# Tuning a minibinder against a methyltransferase DNA-binding domain

The surface covered by this 91-residue minibinder was a patch of helices and loops, rich in lysine and arginine, with exposed phenylalanines among the charges. It belonged to a methylated-DNA-[protein]-cysteine S-methyltransferase DNA binding domain-containing protein.

Target sequence: MKFSEAVYEIVKRIPKGRVSTYSEVAKAIGKPKAFRAVGQVLKRNKNPDVPCHRVVMSSGCLGGFKGRKSSREKEILLKGEGISIRDGRVDLKKYGFRFSKNKKIKEINSRRL

Starting binder: MELTLEEKKEIIEKFIEKLYELAKKYNGEAYANPLAPNKYDVILIFKEEDFDKVIDETVALQDEYDVNSDDSPPRLEKVNGYYHMYTTFSV

In silico complex, binder last:
């Protein structure tokens, strides 16, 4: 599977009203050191079904969107999904989405059963 | 045991050499500027149609040499059918 295809498939899993980060997407596809490549792929994306606006920096800063320097359009989209943005940042503790593995990992690692 | 700065420098320099080879493979260019012994700003220049191949091979090189890229806003520019892809790599 091409890296770009893996990125698109993972990003599609981010639900409305939640966000992830470039580094979390990179981890989810098994390439944890390739955060910038994730960003490059998403910047090139022309498929409207891929919610690239839901991917932010690990600091919570919005960064750019669809090749634009301004994050204004990204901010409008995220606010329209019910996400609060303060000083150009999303609260990742409140709105961060963890790809599926958290629940399955906890159940596997809790072999107390 | 943690890698020394000299060991990190050797790793990143080998990685950068491979990036030059990658760029030449696709009839493109690479420019690499050191920010620190273990950290480089890189520009890869390659044809738009080669984007997925260049990305796949760059990511494979990062795996091979255990090289990080930074979490900065993505910077990808297109000039006359060529992508200019900016990445900061570090060990």
């Amino acid at each position: 599977m091409k890296f770009s295809e893996a990125v698109y498939e993972i990003v599609k899993r981010i639900p409305k009203g939640r966000v992830s980060t470039y580094s979390e997407v990179a981890k989810a596809i098994g390439k944890p050191k390739a955060f910038r490549a994730v960003g490059q792929v998403l910047k090139r994306n022309k498929n409207p079904d891929v919610p690239c606006h839901r991917v932010v920096m690990s600091s919570g800063c919005l960064g750019g969107f669809k090749g634009r320097k301004s994050s204004r359009e990204k901010e409008i989209l995220l606010k329209g999904e019910g996400i609060s943005i303060r000083d150009g940042r999303v609260d990742l503790k409140k709105y961060g989405f963890r790809f599926s593995k958290n629940k399955k990992i906890k159940e596997i690692n809790s072999r107390r059963l | 045991m943690e890698l020394t700065l000299e060991e990190k420098k050797e790793i990143i320099e080998k990685f950068i050499e491979k990036l030059y080879e990658l760029a030449k493979k696709y009839n493109g260019e690479a420019y690499a500027n050191p920010l620190a012994p273990n950290k480089y700003d890189v520009i890869l220049i390659f044809k738009e149609e080669d984007f997925d191949k260049v990305i796949d091979e760059t990511v494979a090189l990062q795996d091979e040499y255990d090289v990080n890229s930074d979490d900065s806003p993505p910077r990808l520019e297109k000039v006359n059918g060529y992508y200019h892809m900016y990445t900061t790599f570090s060990v």

The binder's second helix lay across target Phe3, Ala34 and Val41, the following loop wrapped around target Lys33, Phe35 and Arg36, and two strands met target Gln40, Lys43 and Arg44. All structures and outcomes here were computed, and none was verified by measurement. Each candidate was made from the best design so far and compared with it.

## The sheet and the long loop

Carrying Ile43 to Lys, the binder was predicted to bind more strongly than the starting design. Neither side chain on this second-strand position had a lasting contact with the target, so the contacts did not explain the gain. The swap was kept.

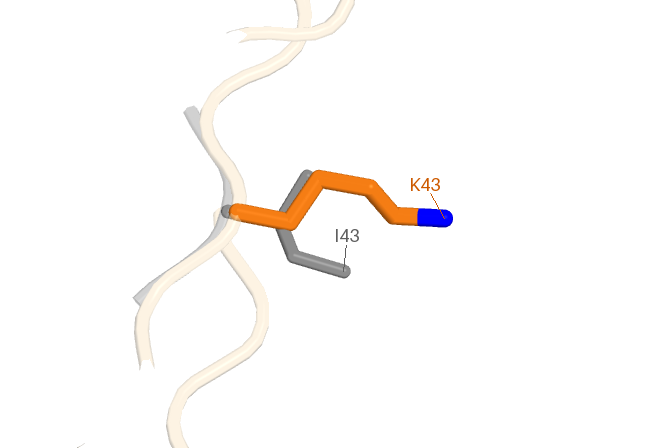
Binder Ile43 to Lys, old side chain gray and new orange, with no target residue (blue in these close-ups) near enough to draw. Each close-up shows one of several predicted models, with close polar atoms joined by dashes; the discussion ignores those that don't recur across predictions.

For the candidate with Asp70 to Thr, Asp71 to Trp and Pro73 to Leu, predicted affinity fell sharply. No reliable binding arrangement emerged. Binder Asp70 had formed a salt bridge with target Arg36, binder Asp71 had hydrogen-bonded to target Ser58, and the proline's backbone had also bonded to that arginine. Removing two acids and a rigid ring together may have undone the loop's fit.

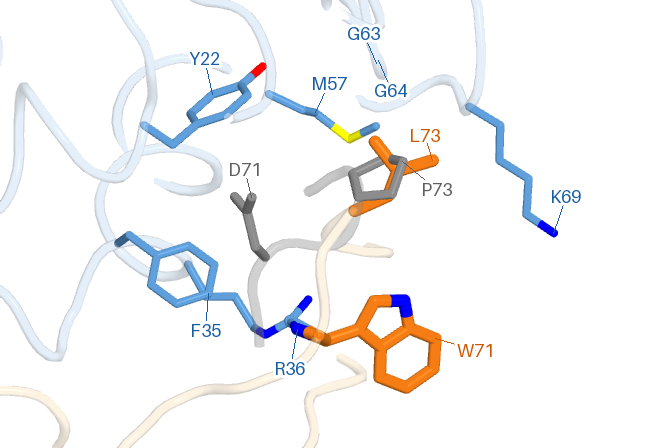
Binder Pro73 to Leu and Asp71 to Trp, near target Phe35, Arg36 and Met57.

Taken as a set, Gln62 to His, Glu77 to Ile and Tyr83 to Gln may well have loosened modelled binding. The histidine lost the glutamine's hydrogen bond to the backbone of target Lys33, and binder Gln83 only grazed target Arg44, which the tyrosine had hydrogen-bonded. Either loss could have mattered, while binder position 77 had no persistent contact.

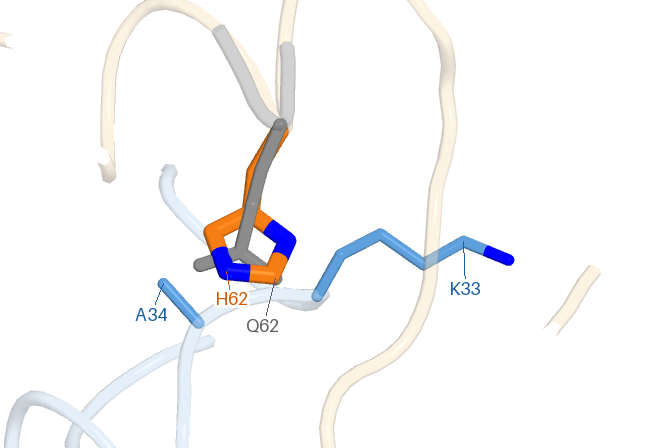
Binder Gln62 to His, beside target Lys33 and Ala34.

According to the model, Ser72 to Gly with Tyr86 to Thr likely enhanced binding. The glycine gave up the serine's hydrogen bonds to target Arg36, while the threonine preserved a backbone bond to target Gln40. Glycine may have let the loop turn more comfortably, but neither swap was tested alone. Both were carried forward.

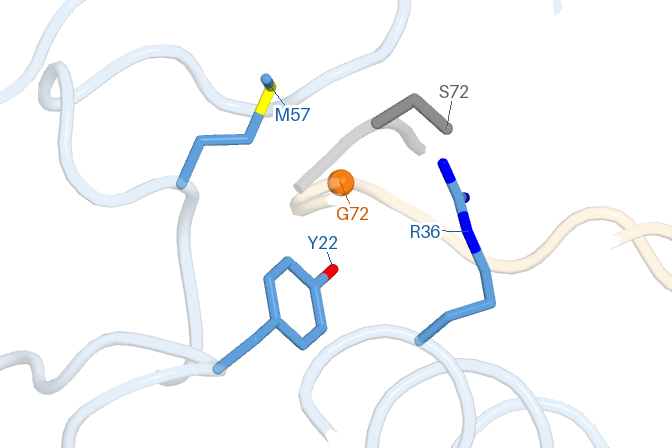
Binder Ser72 to Gly, with target Tyr22, Arg36 and Met57.

## The helix and loop around target Arg36 and Gln40

The candidate with Phe51 to Trp, Asp66 to Phe and Pro73 to Leu was expected to lose much of its affinity. Its position on the target became uncertain. Binder Phe51 had nestled against target Gln40, Val41 and Arg44, where tryptophan may have been too large. The swaps also removed the acid paired with target Lys33 and, again, the loop proline.

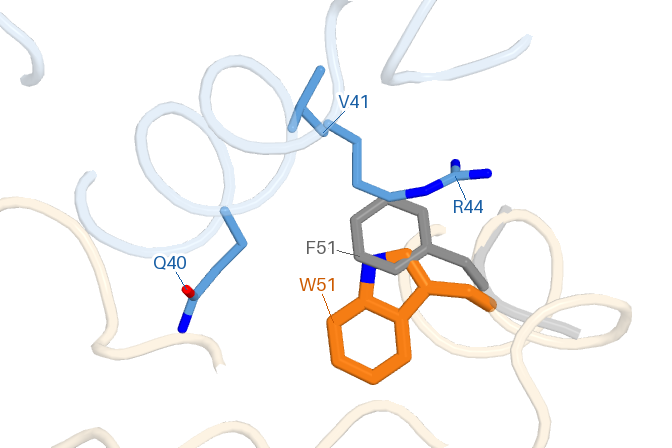
Binder Phe51 to Trp, laid onto the earlier design's pose, with target Gln40, Val41 and Arg44.

With Phe51 to Tyr, Pro74 to Gln and Arg75 to Ser, the design was computed to be a far weaker binder. The model could not place it reliably. Binder Pro74 had rested against target Gly39 and Lys43, and binder Arg75 against target Arg36. A looser loop or a poorly accommodated tyrosine hydroxyl could have been responsible.

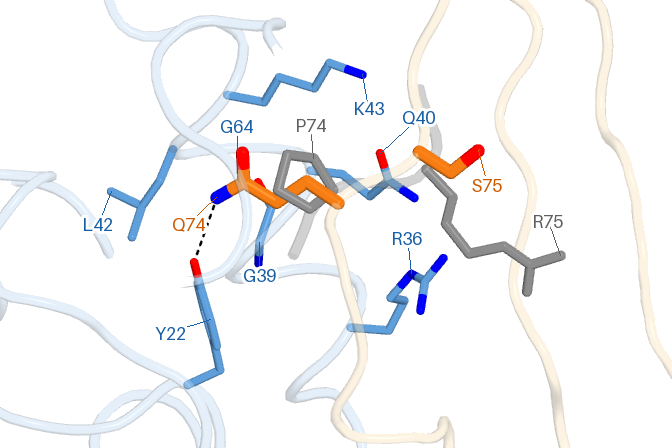
Binder Pro74 to Gln and Arg75 to Ser, near target Arg36, Gly39, Gln40 and Lys43.

For Asp63 to Phe, Arg75 to Lys and Thr87 to Ile, modelled affinity dropped steeply. There was no trustworthy complex to inspect. Phenylalanine could not have replaced the aspartate's salt bridge to target Lys31, which made it a suspect, although both other swaps altered residues that had touched target Arg36.

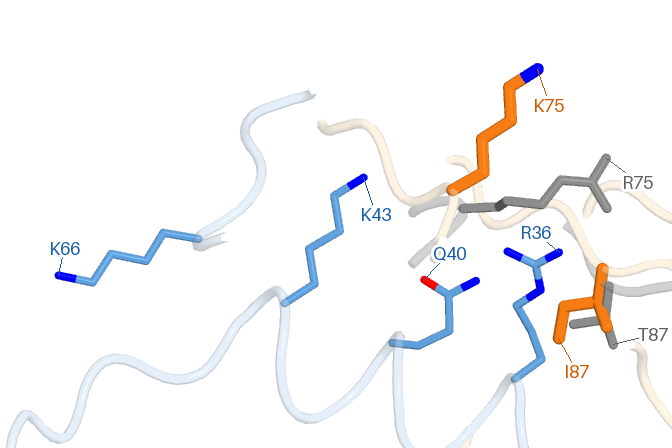
Binder Arg75 to Lys and Thr87 to Ile, near target Arg36 and Gln40.

Together, Ser69 to Gly and Leu76 to His may well have weakened predicted binding. The glycine kept a backbone bond to target Lys33 but lacked the hydroxyl that had reached the backbone of target Lys33, Phe35 and Arg36. The histidine gained hydrogen bonds to target Gln40 and Lys43 but lost touch with target Arg44. Apparently the new bonds did not cover the losses.

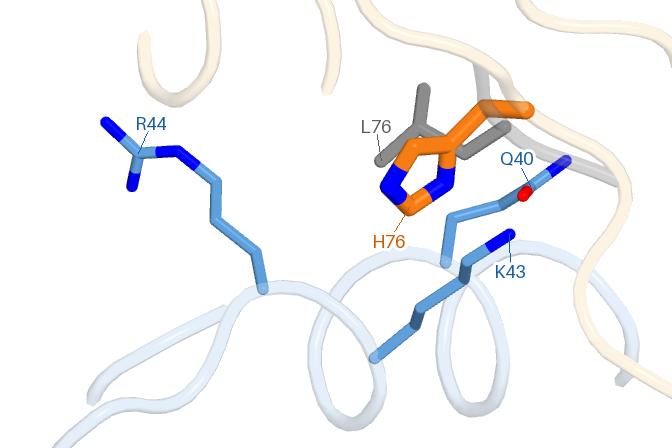
Binder Leu76 to His, with target Gln40, Lys43 and Arg44.

From what the model said, Arg75 to Leu with Thr87 to Ile likely diminished binding. Both positions still touched target Arg36, and the leucine removed a positive charge that had sat close to it. That might have been expected to help, so the contacts left this result unexplained.

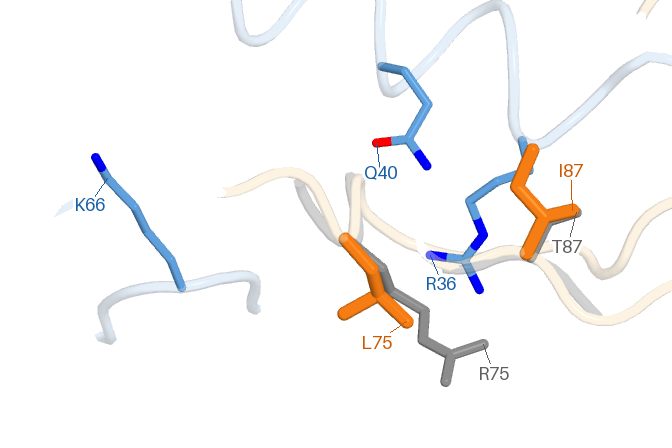
Binder Arg75 to Leu and Thr87 to Ile, with target Arg36, Gln40 and Lys66.

## The acids facing the target's basic patch

The Asp52 to Tyr candidate was predicted to lose affinity. The aspartate had touched target Lys2, hydrogen-bonded to target Ser4 and formed a salt bridge with target Arg44. Tyrosine leaned on the latter two and found a hydrogen bond to target Tyr8. As a lone swap, it suggested that a small acid suited this spot better than an aromatic ring.

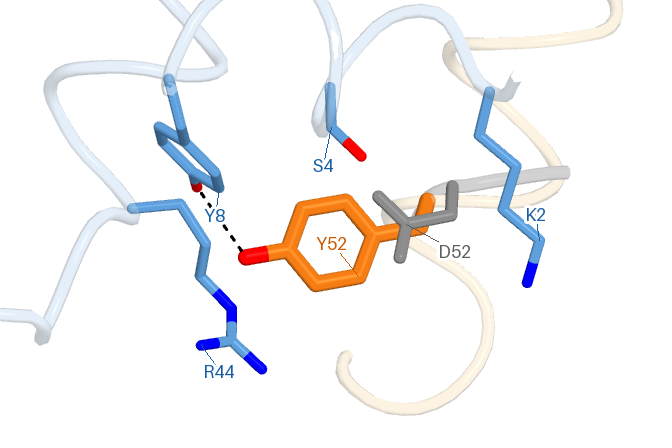
Binder Asp52 to Tyr, among target Lys2, Ser4, Tyr8 and Arg44.

Carrying Asp52 to Ile, Asp70 to Glu and Gly72 to Glu, the binder came out much weaker in the prediction. It had no dependable placement. Isoleucine could not make the aspartate's polar contacts with target Ser4 and Arg44, and two longer side chains may have crowded the loop around target Arg36.

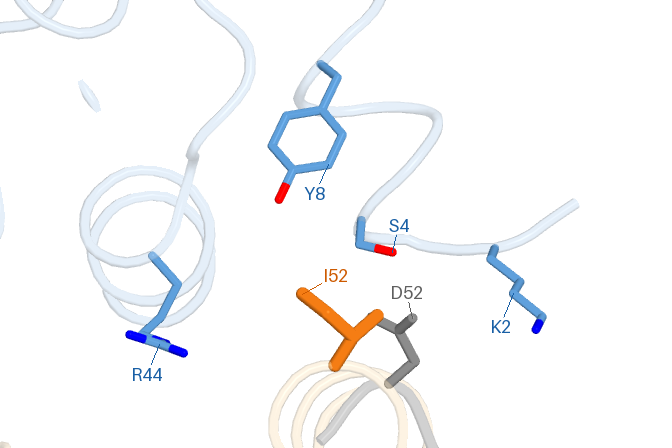
Binder Asp52 to Ile, among target Lys2, Ser4, Tyr8 and Arg44.

For Asp63 to Glu, computed affinity stayed about level. Either acid formed the salt bridge with target Lys31, perhaps because the flexible lysine could accommodate the extra length. The swap was not kept.

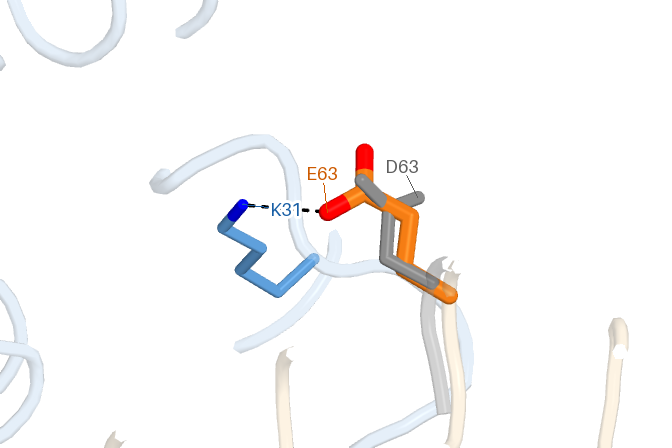
Binder Asp63 to Glu, beside target Lys31.

The candidate with Asp52 to Glu, Asp66 to Leu and Pro73 to Trp was expected to suffer a large loss of affinity. How it would sit was unclear. Leucine could not pair with the charge of target Lys33, and tryptophan put a bulky group where proline had fitted against target Gly63. The longer acid near target Ser4 could also have contributed.

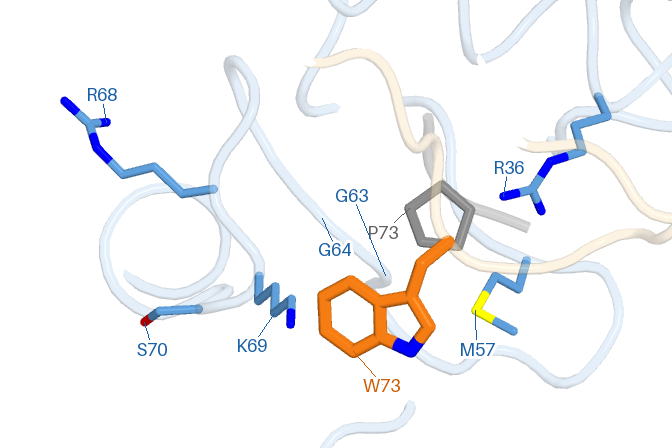
Binder Pro73 to Trp, near target Arg36, Met57, Gly63 and Gly64.

As a group, Glu48 to Tyr, Phe51 to Ile and Asp56 to Glu likely left modelled binding far weaker. No convincing complex formed. Binder Glu48 had lacked a stable contact, but binder Asp56 had hydrogen-bonded to the backbone of target Phe3, a type of bond sensitive to side-chain length. Losing the aromatic ring against target Val41 was another plausible cause.

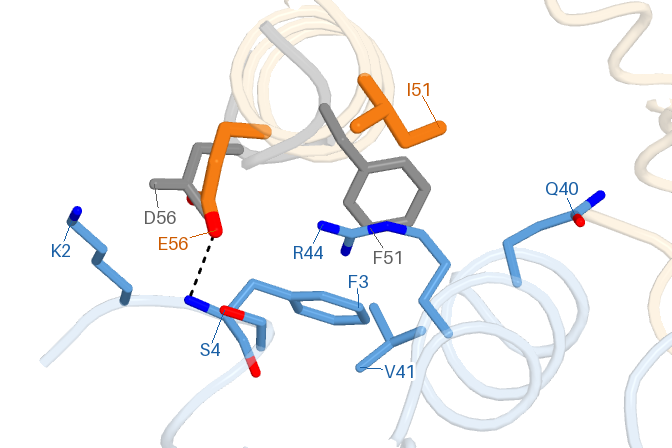
Binder Asp56 to Glu and Phe51 to Ile, near target Phe3, Gln40, Val41 and Arg44.

The candidate with Glu48 to Asp and Asp70 to Glu was predicted to give up affinity. Binder Asp48 gained a salt bridge to target Arg44, while binder Glu70 lost the one to target Arg36. This suggested that the loop's acid needed the proper reach as well as the proper charge.

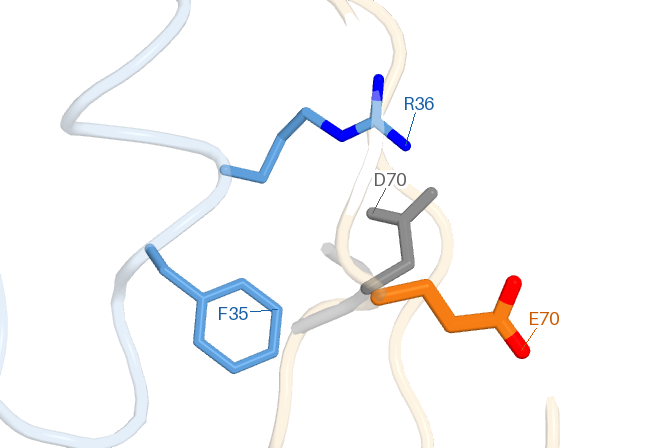
Binder Asp70 to Glu, beside target Phe35 and Arg36.

## The strands and the rim near target Lys33

Carrying Tyr40 to Arg, Leu44 to Ile and Asn68 to Thr, the design was probably a stronger binder, as modelled. The two strand positions had no sustained target contact, and threonine lay against target Lys33 as asparagine had. The contacts offered no clear reason for the gain. All three swaps joined the best design so far.

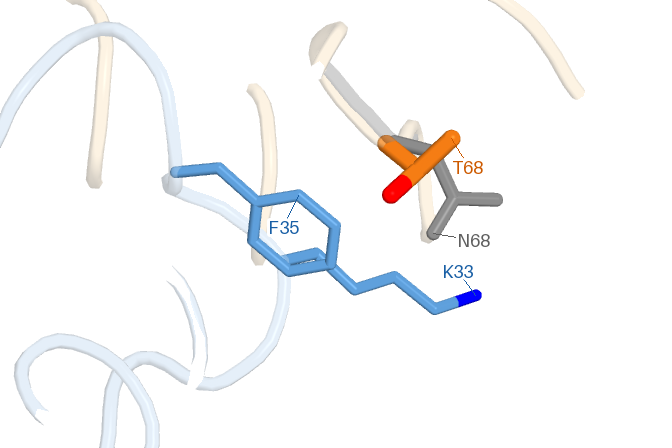
Binder Asn68 to Thr, beside target Lys33 and Phe35.

For Leu76 to Asn, predicted affinity fell. Asparagine added hydrogen bonds to target Gln40 and Lys43 but lost the leucine's contact with target Arg44, whose salt bridge to binder Asp52 also disappeared. Like the earlier histidine, it hinted that nonpolar contact with these long target side chains was worth more than added hydrogen bonds.

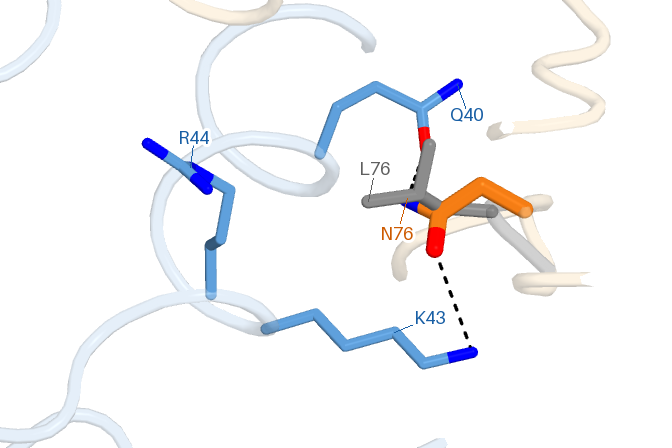
Binder Leu76 to Asn, with target Gln40, Lys43 and Arg44.

Taken together, Phe51 to Tyr, Gln62 to Glu and Ser69 to Ala may well have made computed binding far looser. The model settled on no credible arrangement. Both the glutamine and the serine had hydrogen-bonded to the backbone of target Lys33, and neither replacement side chain would normally donate such a bond. The added hydroxyl near target Val41 may also have hurt.

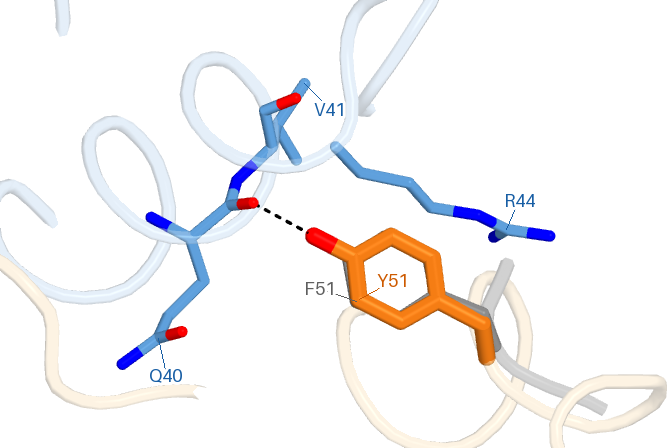
Binder Phe51 to Tyr, with target Gln40, Val41 and Arg44.

By the model's account, Asn38 to Asp, Thr58 to Glu and Thr68 to Ile likely enhanced binding. Isoleucine kept the contact with target Lys33 and added one with target Phe35, a natural partner for a nonpolar side chain. The new acids made no lasting contacts, though their charge may have complemented the basic surface. The credit could not be divided, and all three were kept.

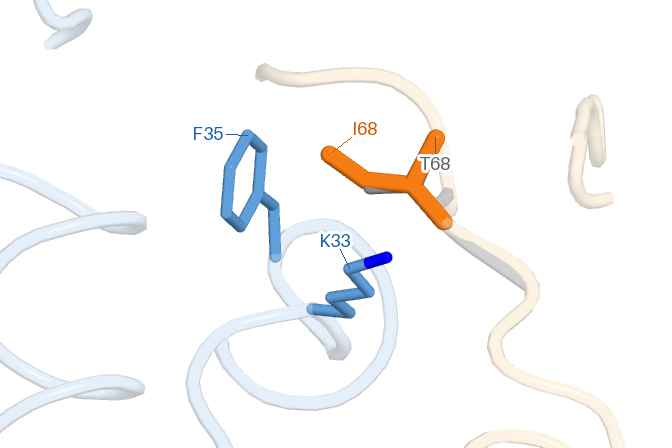
Binder Thr68 to Ile, beside target Lys33 and Phe35.

## The whole interface

That candidate was the best overall, with a confidently modelled interface and far better predicted binding than the start. It carried Asn38 to Asp, Tyr40 to Arg, Ile43 to Lys, Leu44 to Ile, Thr58 to Glu, Asn68 to Ile, Ser72 to Gly and Tyr86 to Thr.

Final binder: MELTLEEKKEIIEKFIEKLYELAKKYNGEAYANPLAPDKRDVKIIFKEEDFDKVIDEEVALQDEYDVISDDGPPRLEKVNGYYHMTTTFSV

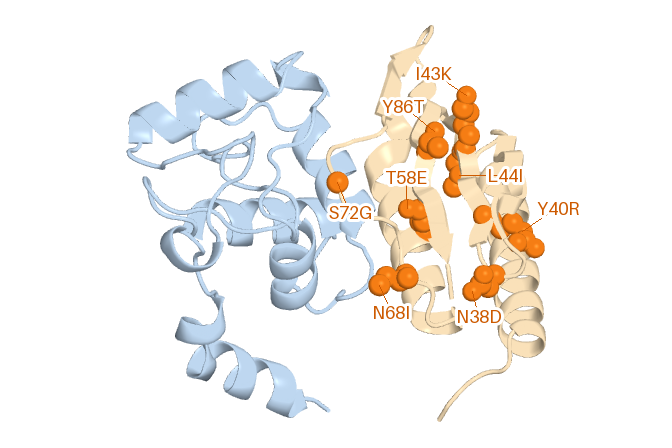
The final complex, target pale blue and binder pale orange, with side chains that differ from the start as orange spheres.

The predictions favored a binder that met this target's positive charges with acids: Asp52 near target Lys2 and Arg44, either acid at position 63 for target Lys31, Asp66 for target Lys33, and the short Asp70 for target Arg36. They also favored keeping binder Asp56, Gln62 and Ser69 to bond with the target's backbone. Nonpolar contact came from binder Phe51 and Leu76 near target Arg44, Ile68 against target Phe35, and the untested Ile55 and Val59 over target Phe3.

The clearest things to avoid were tyrosine at binder position 52 and asparagine at 76, each tested alone. Every candidate that replaced binder Phe51, Pro73 or Pro74 fared far worse, though always alongside other swaps. On that more tentative evidence, the predictions favored preserving the phenylalanine and keeping the turn around target Arg36 compact, with its glycine and prolines in place and no added bulk.